# Mutating a helical minibinder against a Bacteroidota protein

The target is a Bacteroidota protein containing an RNA polymerase alpha subunit C-terminal domain.

Target sequence: MESYYYTIVGYLKSAHFIANNMKKPAIARDLLNYELIESGLSSRLKLLAIAKKENINIENVLEKKHKRQNKRIESIYNLKVPTRLKNILIHQGINSIEELSKYTRKQALTFRNAGNKSIDKLESFMAQYGIFFKS

The site lies mostly on the target's N-terminal helices. It combines nonpolar and aromatic surface, including Y5, L12, L32, L36 and L47, with a basic patch at K64, K65 and R68. The starting binder had 89 residues and three helices.

Starting sequence: SLFSLKEFKQIEEVISEQAPVFEKKDKELIKTGASDDEVLDFLESRMDKVVEESRKKGYSNQVIDKIKDLVAVLELPMIISIAKHRQNN

Computed backbone of the complex, before any changes:
Amino acid sequence: MESYYYTIVGYLKSAHFIANNMKKPAIARDLLNYELIESGLSSRLKLLAIAKKENINIENVLEKKHKRQNKRIESIYNLKVPTRLKNILIHQGINSIEELSKYTRKQALTFRNAGNKSIDKLESFMAQYGIFFKS
Amino acid sequence: SLFSLKEFKQIEEVISEQAPVFEKKDKELIKTGASDDEVLDFLESRMDKVVEESRKKGYSNQVIDKIKDLVAVLELPMIISIAKHRQNN
Repeated sequence: MESYYYTIVGYLKSAHFIANNMKKPAIARDLLNYELIESGLSSRLKLLAIAKKENINIENVLEKKHKRQNKRIESIYNLKVPTRLKNILIHQGINSIEELSKYTRKQALTFRNAGNKSIDKLESFMAQYGIFFKS
Repeated sequence: SLFSLKEFKQIEEVISEQAPVFEKKDKELIKTGASDDEVLDFLESRMDKVVEESRKKGYSNQVIDKIKDLVAVLELPMIISIAKHRQNN
């Protein structure tokens, strides 16, 4: 199996060449978004097809990976935050920290029992996971 | 929204740095006979470190999200390579 690591880098370098050397940055940015998304998806689909064709069993490790990701992001009950912040999120029906990116800070201030100090603490906690309120 | 030229360079630099790291670690994990849990522990730690380093450099959330997507794409070749070697040995 050839290394697909350099395939992704190659696509990035081609888009950079169009933007920087051909002086067509708008075209390069459109192509970059298309190339990065489609190449990533295409490479993933090709790799999954190869694994299936060669009978390489990766289903169990992929399932375990998915379960780990869900536990890390989606479970509010496993978060080490003050009970007050947990209760605010529970009252809103928010079950994972990732869901908070759907709300602006102004919207979060309307949560039951939420105030500026509580939301400041929540923002600080969210930042540890790379999650931010919608602008 | 589209990335600026500066943001594109940020993404390219991080991914160019990570691809060789994954390739080298792939070979190390195969040689040591790493378990599924050891592979997943590495992938999670690598992702956390990439996000932390990007955040320290002041990259925007949009850039960091794209970097995470691409780093995740790089993980699948490692997973397949390790599984293939286990089945052949």

All structures and binding outcomes here were computed, not measured. Each candidate was made from the incumbent, the best design up to that point, and compared with it. Mutations always refer to the binder.

## D26N/D65E

D26, in helix 1, hydrogen-bonded to target Y5, while D65, in helix 3, had no persistent partner. The candidate was predicted to bind far more tightly and became the incumbent. N26 kept the hydrogen bond and also lay against Y5, and E65 reached target F132. A neutral amide may be easier to bury beside a tyrosine than a carboxylate, though either mutation could have driven the gain.

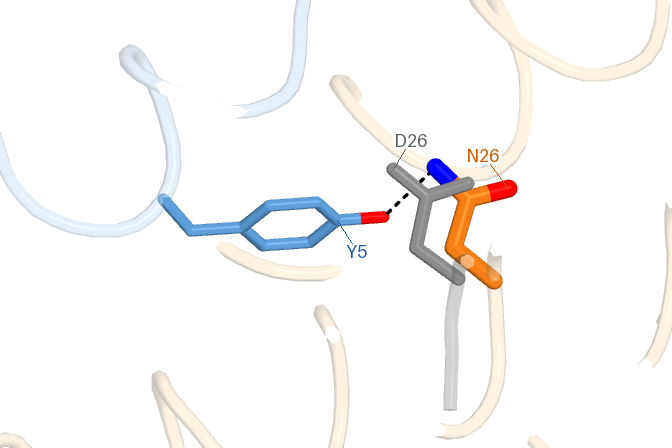
D26N beside target Y5, with the old side chain in gray, the new one in orange and target residues in blue. Only one of the repeated predictions is pictured each time, with dashes for its possible hydrogen bonds; some don't hold up in repeat predictions, and the text doesn't count them.

## I11Q/L40Q

I11, in helix 1, rested against target L36, and L40, in helix 2, lay along target K64, K65 and R68. With both changed, the design was expected to be a much weaker binder. Q11 only grazed L36, and Q40 lost K64. Lysine and arginine have nonpolar stems, so both positions probably suited hydrocarbon better than an amide, although their shares of the loss are unknown.

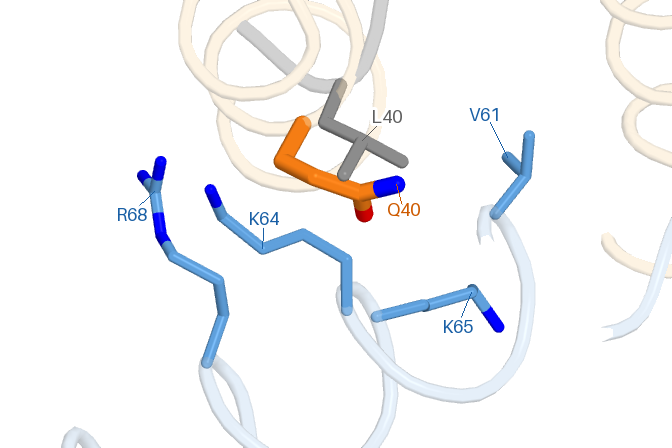
L40Q with target V61, K64, K65 and R68.

## E12D

E12, in helix 1, formed a salt bridge with target K13 and a hydrogen bond with H16. Shortening it was predicted to weaken binding. D12 made neither interaction and merely brushed L12 and K13. Since the charge was unchanged, the likely problem was reach.

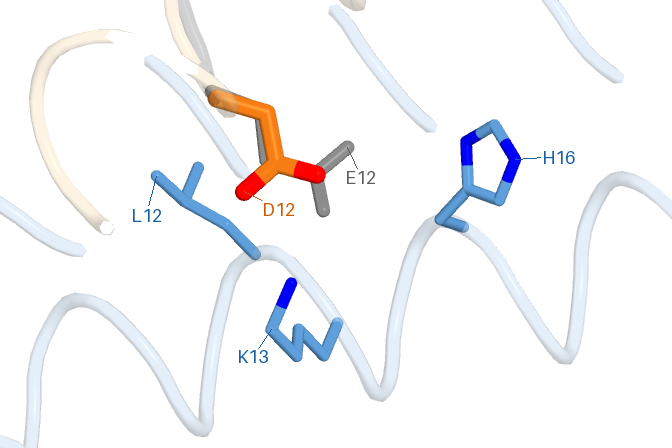
E12D with target L12, K13 and H16.

## E23A/P77N

E23, in helix 1, touched target Y5 and Y6 and hydrogen-bonded to Y6; P77, in helix 3, met target Y4, Y5 and L47. This pair was predicted to bind better and was carried forward. A23 still touched both tyrosines, while N77 stayed against Y5 and L47 and hydrogen-bonded to the backbone of target M1. Salt bridges also appeared from binder K27 to target E2 and binder D69 to target R44. The new backbone bond may have helped, as may removing an acid from aromatic surroundings, but the mutations were not separated.

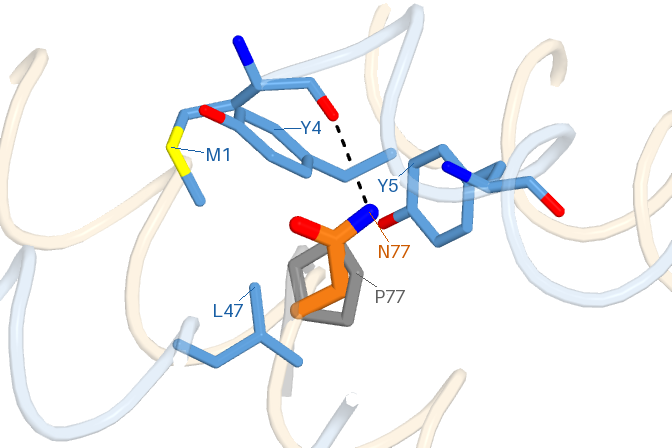
P77N with target M1, Y4, Y5 and L47.

## F8W

F8, in helix 1, sat among target L12, H16, L32 and L36. The tryptophan version was predicted to bind worse. W8 retained all those neighbors and added A15, so lost contacts cannot explain it. Perhaps the larger ring fitted the hollow less comfortably.

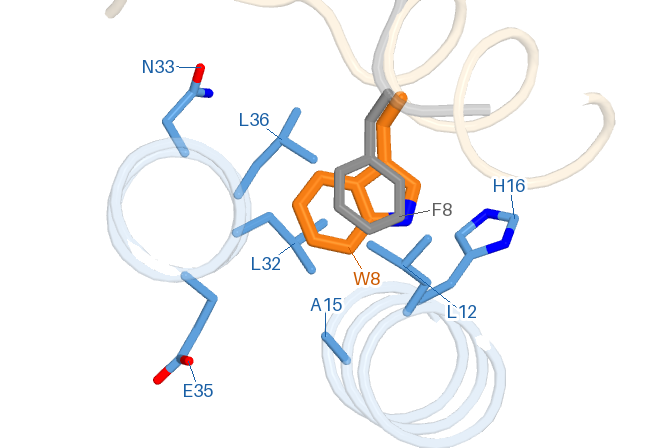
F8W among target L12, A15, H16, L32, N33, E35 and L36.

## P20I/L43F

P20, in helix 1, leaned on target Y6, and L43, in helix 2, only skimmed target K65. Together the mutations gave what was expected to be a weaker binder. I20 drew away from Y6, and F43 remained as marginal as the leucine. The added bulk evidently found no new surface, but the contacts do not say which change hurt.

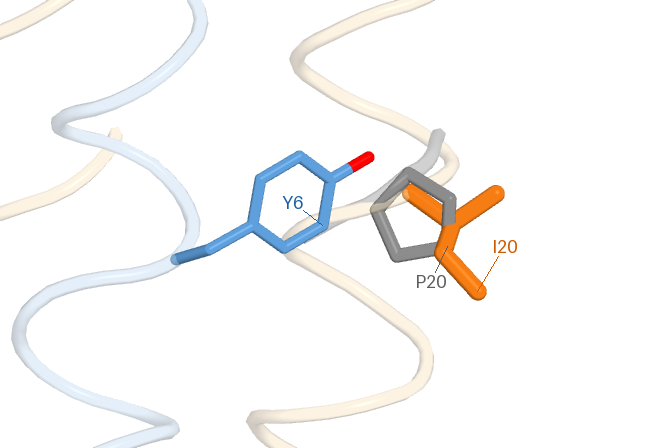
P20I near target Y6, with the old binder superimposed on the new pose.

## F22Y/I80W

F22, in helix 1, touched target Y5, while I80, in helix 3, nestled among target M1, L47, A51 and I58. The prediction was for weaker binding. Y22 kept its partner, but W80 traded M1 and I58 for Y4, I50 and I56, and the K27 bridge to target E2 disappeared. The indole may have been too large for the isoleucine's niche, though the tyrosine's hydroxyl could also have cost something.

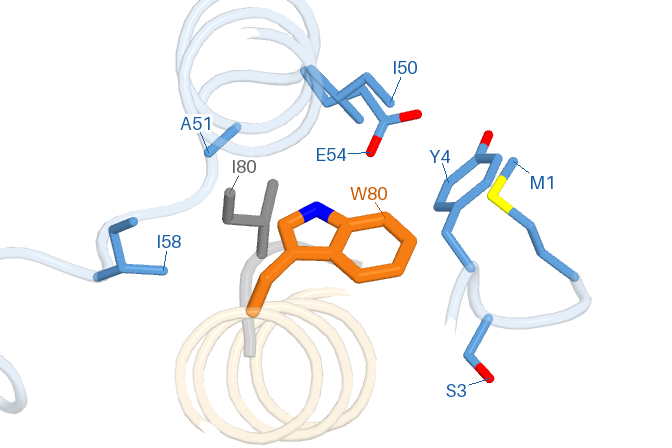
I80W with target M1, S3, Y4, I50, A51, E54 and I58.

## F8Q/F22H

F8 occupied the hollow formed by target L12, H16, L32 and L36, and F22 lay against target Y5. This candidate was predicted to bind more weakly. Q8 held only L32 and L36, while H22 stayed on Y5. New hydrogen bonds from binder R55 to target Y103 and the Q92 backbone apparently did not make up for replacing nonpolar rings with polar groups.

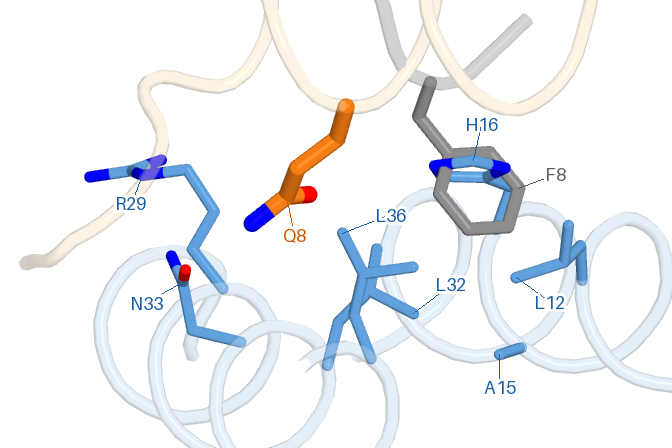
F8Q with target L12, A15, H16, R29, L32, N33 and L36.

## F8I/N77M

Here F8, in that same hollow, was changed along with N77, which bonded to the target M1 backbone and touched Y5 and L47. The result was predicted to bind far worse. I8 reached only L32, and M77, though against Y4, Y5 and L47, lost the hydrogen bond. Both losses may have contributed. Taken with the tryptophan and glutamine, this suggests that position 8 needed phenylalanine's shape as well as its hydrophobicity.

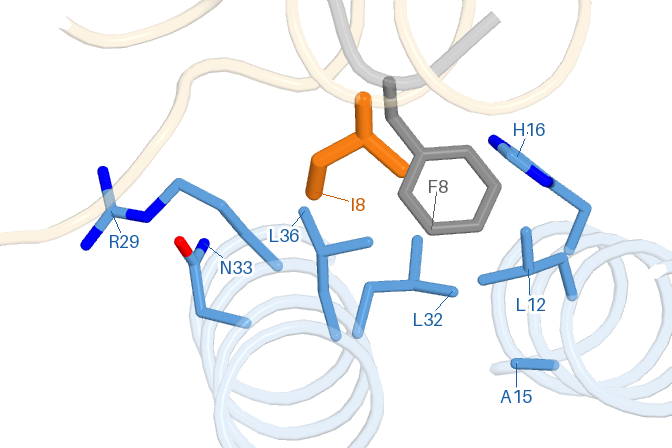
F8I with target L12, A15, H16, R29, L32, N33 and L36.

## E44Q

E44, in helix 2, formed a salt bridge with target R68. Neutralizing it left predicted binding about the same. Q44 gave up the bridge and settled against R72. Binder D37 and D41 also paired with R68, which may have made this charge dispensable.

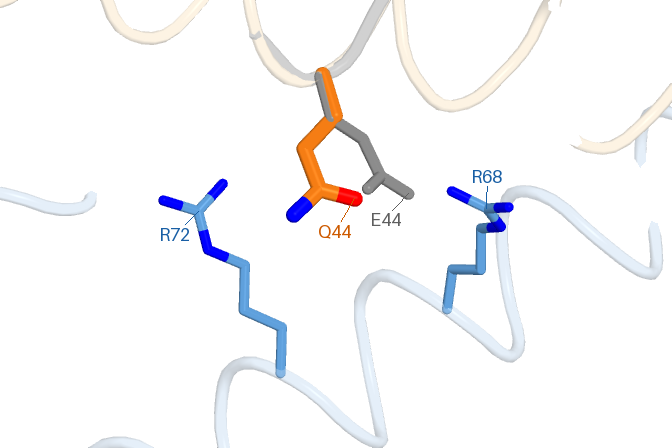
E44Q with target R68 and R72.

## S16Q/P20V

In helix 1, S16 hardly reached target V9 and K13, while P20 touched target Y6. The candidate was expected to bind about as well as the incumbent. Q16 made fuller contact with V9 and K13, but V20 slipped from Y6 and binder E12 lost its bridge to K13. Gains and losses may have canceled.

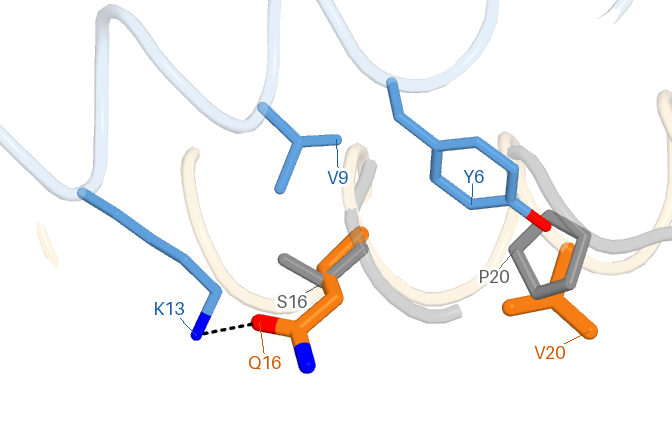
S16Q/P20V with target Y6, V9 and K13.

## I11L

I11 rested against target L36. Its isomer leucine was predicted to bind worse. L11 still touched L36, but nearby binder F8 lost target L12 and H16, and the bridge from binder E12 to K13 broke. Isoleucine's branching may have helped seat this stretch of helix 1.

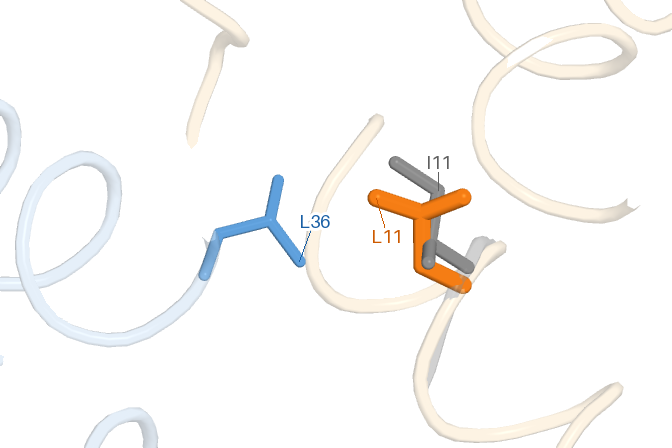
I11L beside target L36.

## F3T/R55T

F3, in the N-terminal loop, made backbone hydrogen bonds with target R29 and N33 and touched L36; R55, in helix 2, lay against target A127 and Q128. Predicted binding was essentially unchanged. T3 lost R29 but kept L36 and the backbone bond with N33, adding another hydrogen bond to N33. T55 only grazed target F132. Neither large side chain seemed essential.

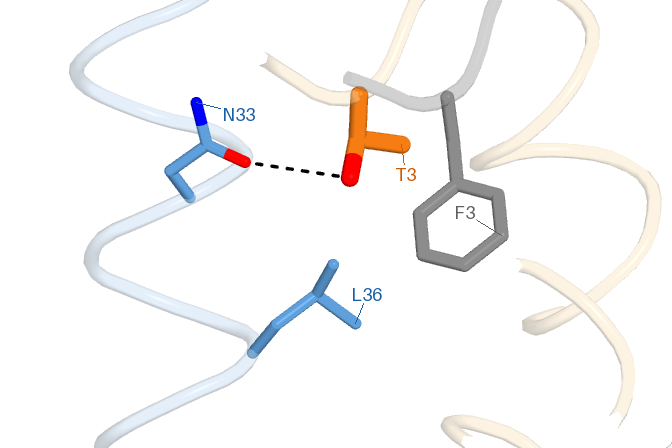
F3T with target N33 and L36.

## R55K/K66L

R55 touched target A127 and Q128, and K66, in helix 3, lay against target L36 and hydrogen-bonded to its backbone. This design was expected to be a weaker binder. K55 found no lasting partner, L66 touched L36 without the hydrogen bond, and the D69 bridge to target R44 was lost. Because the R55T-containing candidate tolerated losing both the arginine and that bridge, K66L is the likelier cause, though it was not tested alone.

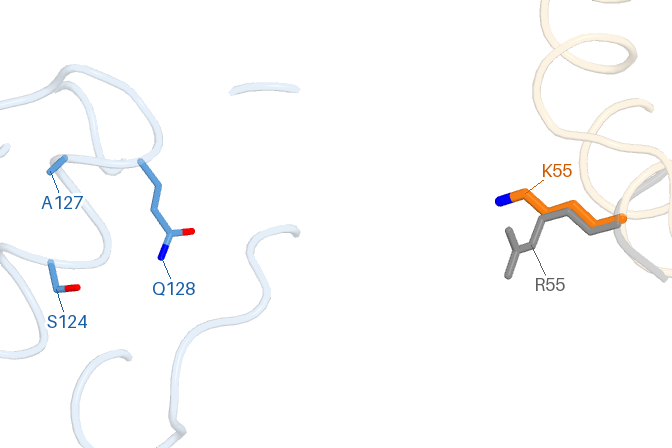
R55K with target S124, A127 and Q128.

## K68N

K68, in helix 3, touched target G130 and hydrogen-bonded to its backbone. Asparagine made little difference to predicted binding. N68 only brushed G130 and F132, suggesting that this bond near the target's C-terminus contributed little.

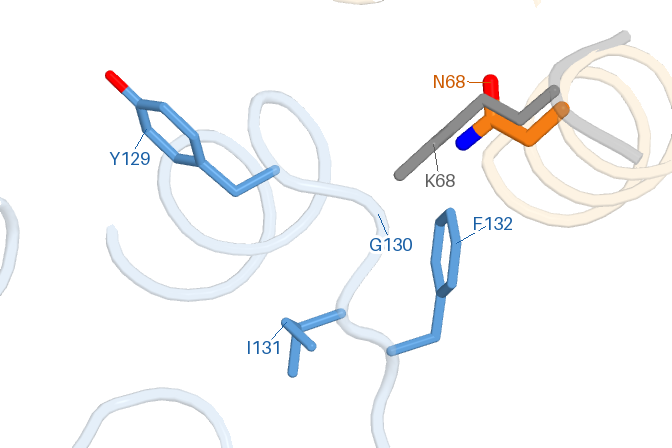
K68N with target Y129, G130, I131 and F132.

## L70F

L70, in helix 3, contacted target I8. The phenylalanine candidate was predicted to bind about equally well. F70 extended to L12, L36 and G40 while keeping I8, but neighboring binder D69 lost its salt bridge and backbone hydrogen bond with target R44. The extra nonpolar contact may have been offset by that disturbance.

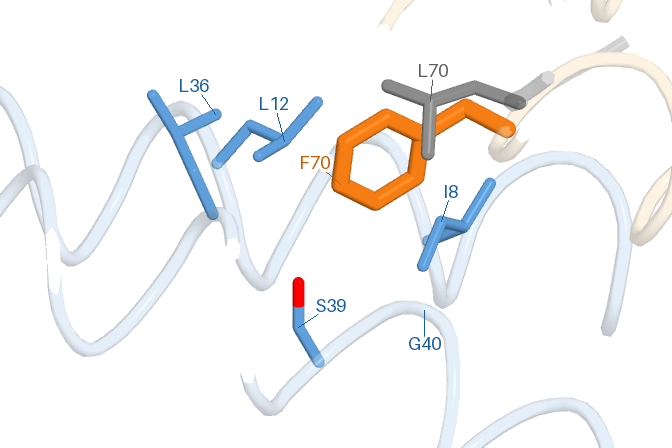
L70F with target I8, L12, L36, S39 and G40.

## L5F

L5, at the start of helix 1, touched target L32. With phenylalanine there, the design was expected to be a stronger binder, and it became the incumbent. F5 kept L32 and spread onto A28 and R29. The ring probably covered surface that leucine had left open, including the nonpolar stem of the arginine.

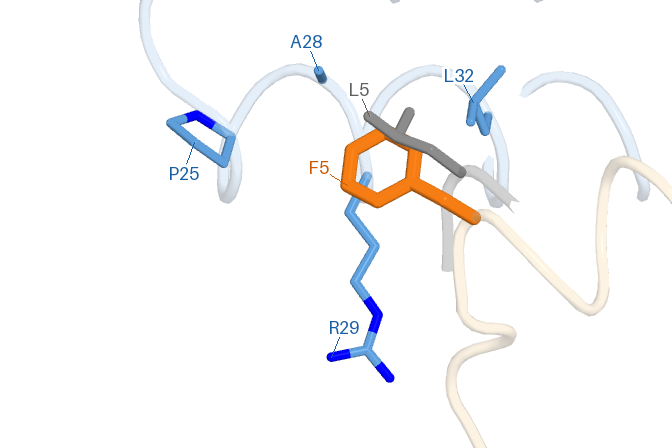
L5F with target P25, A28, R29 and L32.

## D41H/D48E

In helix 2, D41 formed a salt bridge with target R68, and D48 with target R72. Predicted binding stayed about level. H41 scarcely met R68, E48 preserved the R72 bridge, and binder D36 replaced D37 as the partner of target K64. As with E44Q, neighboring acids seemed able to cover for a missing one.

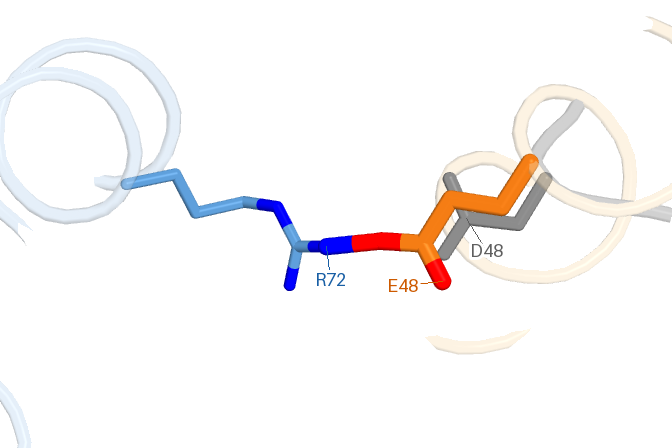
D48E beside target R72.

## L40W

L40 lay along the stems of target K64, K65 and R68. Tryptophan here was predicted to bind more weakly. W40 kept K65 and R68 but lost K64, just as glutamine had, and binder I79 came away from target I58. The position probably favored a compact aliphatic side chain over a polar or bulky one.

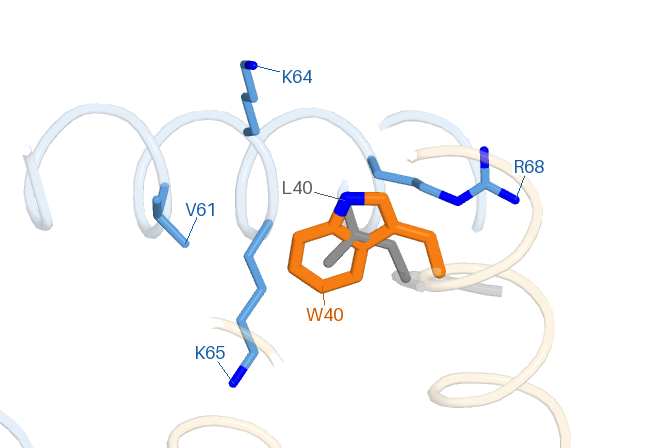
L40W with target V61, K64, K65 and R68.

## The final design and what the target favors

The best design overall carried L5F/E23A/D26N/D65E/P77N and was predicted to bind far more tightly than the starting one, with a confidently modeled interface.

Final sequence: SLFSFKEFKQIEEVISEQAPVFAKKNKELIKTGASDDEVLDFLESRMDKVVEESRKKGYSNQVIEKIKDLVAVLELNMIISIAKHRQNN

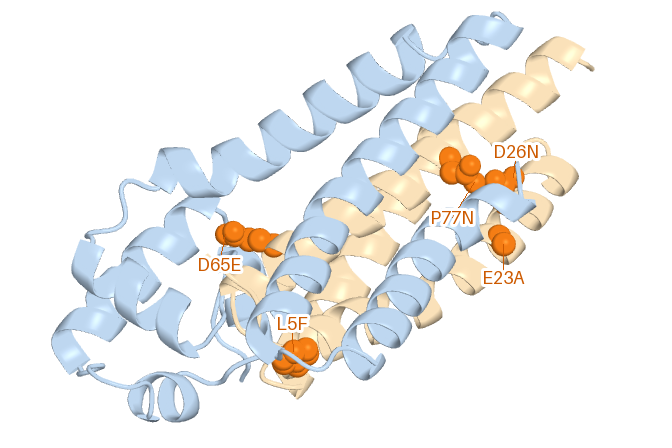
The final complex, with the target in pale blue, the binder in pale orange and side chains that differ from the start as orange spheres.

The predictions favor closely fitted nonpolar side chains on the target surface around L12, L32 and L36: phenylalanine at binder positions 5 and 8, and isoleucine at 11. Beside them, position 12 appears to need glutamate's length to reach target K13 and H16.

Around target M1, Y5 and Y6, they favor neutral binder residues, with A23 and F22 against the tyrosine surface and N26 and N77 supplying hydrogen bonds. Binder I80 suits the niche by target L47, A51 and I58, and K66 is probably worth keeping for its bond to the target L36 backbone. These preferences all come from paired mutations and are less certain.

Against target K64, K65, R68 and R72, the predictions favor binder L40 flanked by acids, though neither D41 nor E44 appeared individually essential. Binder positions 3, 55 and 68 looked tolerant of smaller residues.

They argue against tryptophan at binder positions 8, 40 and probably 80, against polar replacements for the fitted nonpolar residues, and against assuming that a conservative swap such as E12D or I11L is harmless. Added bulk was predicted to help at position 5, where there seemed to be room, but touching more of the target did not reliably improve predicted binding.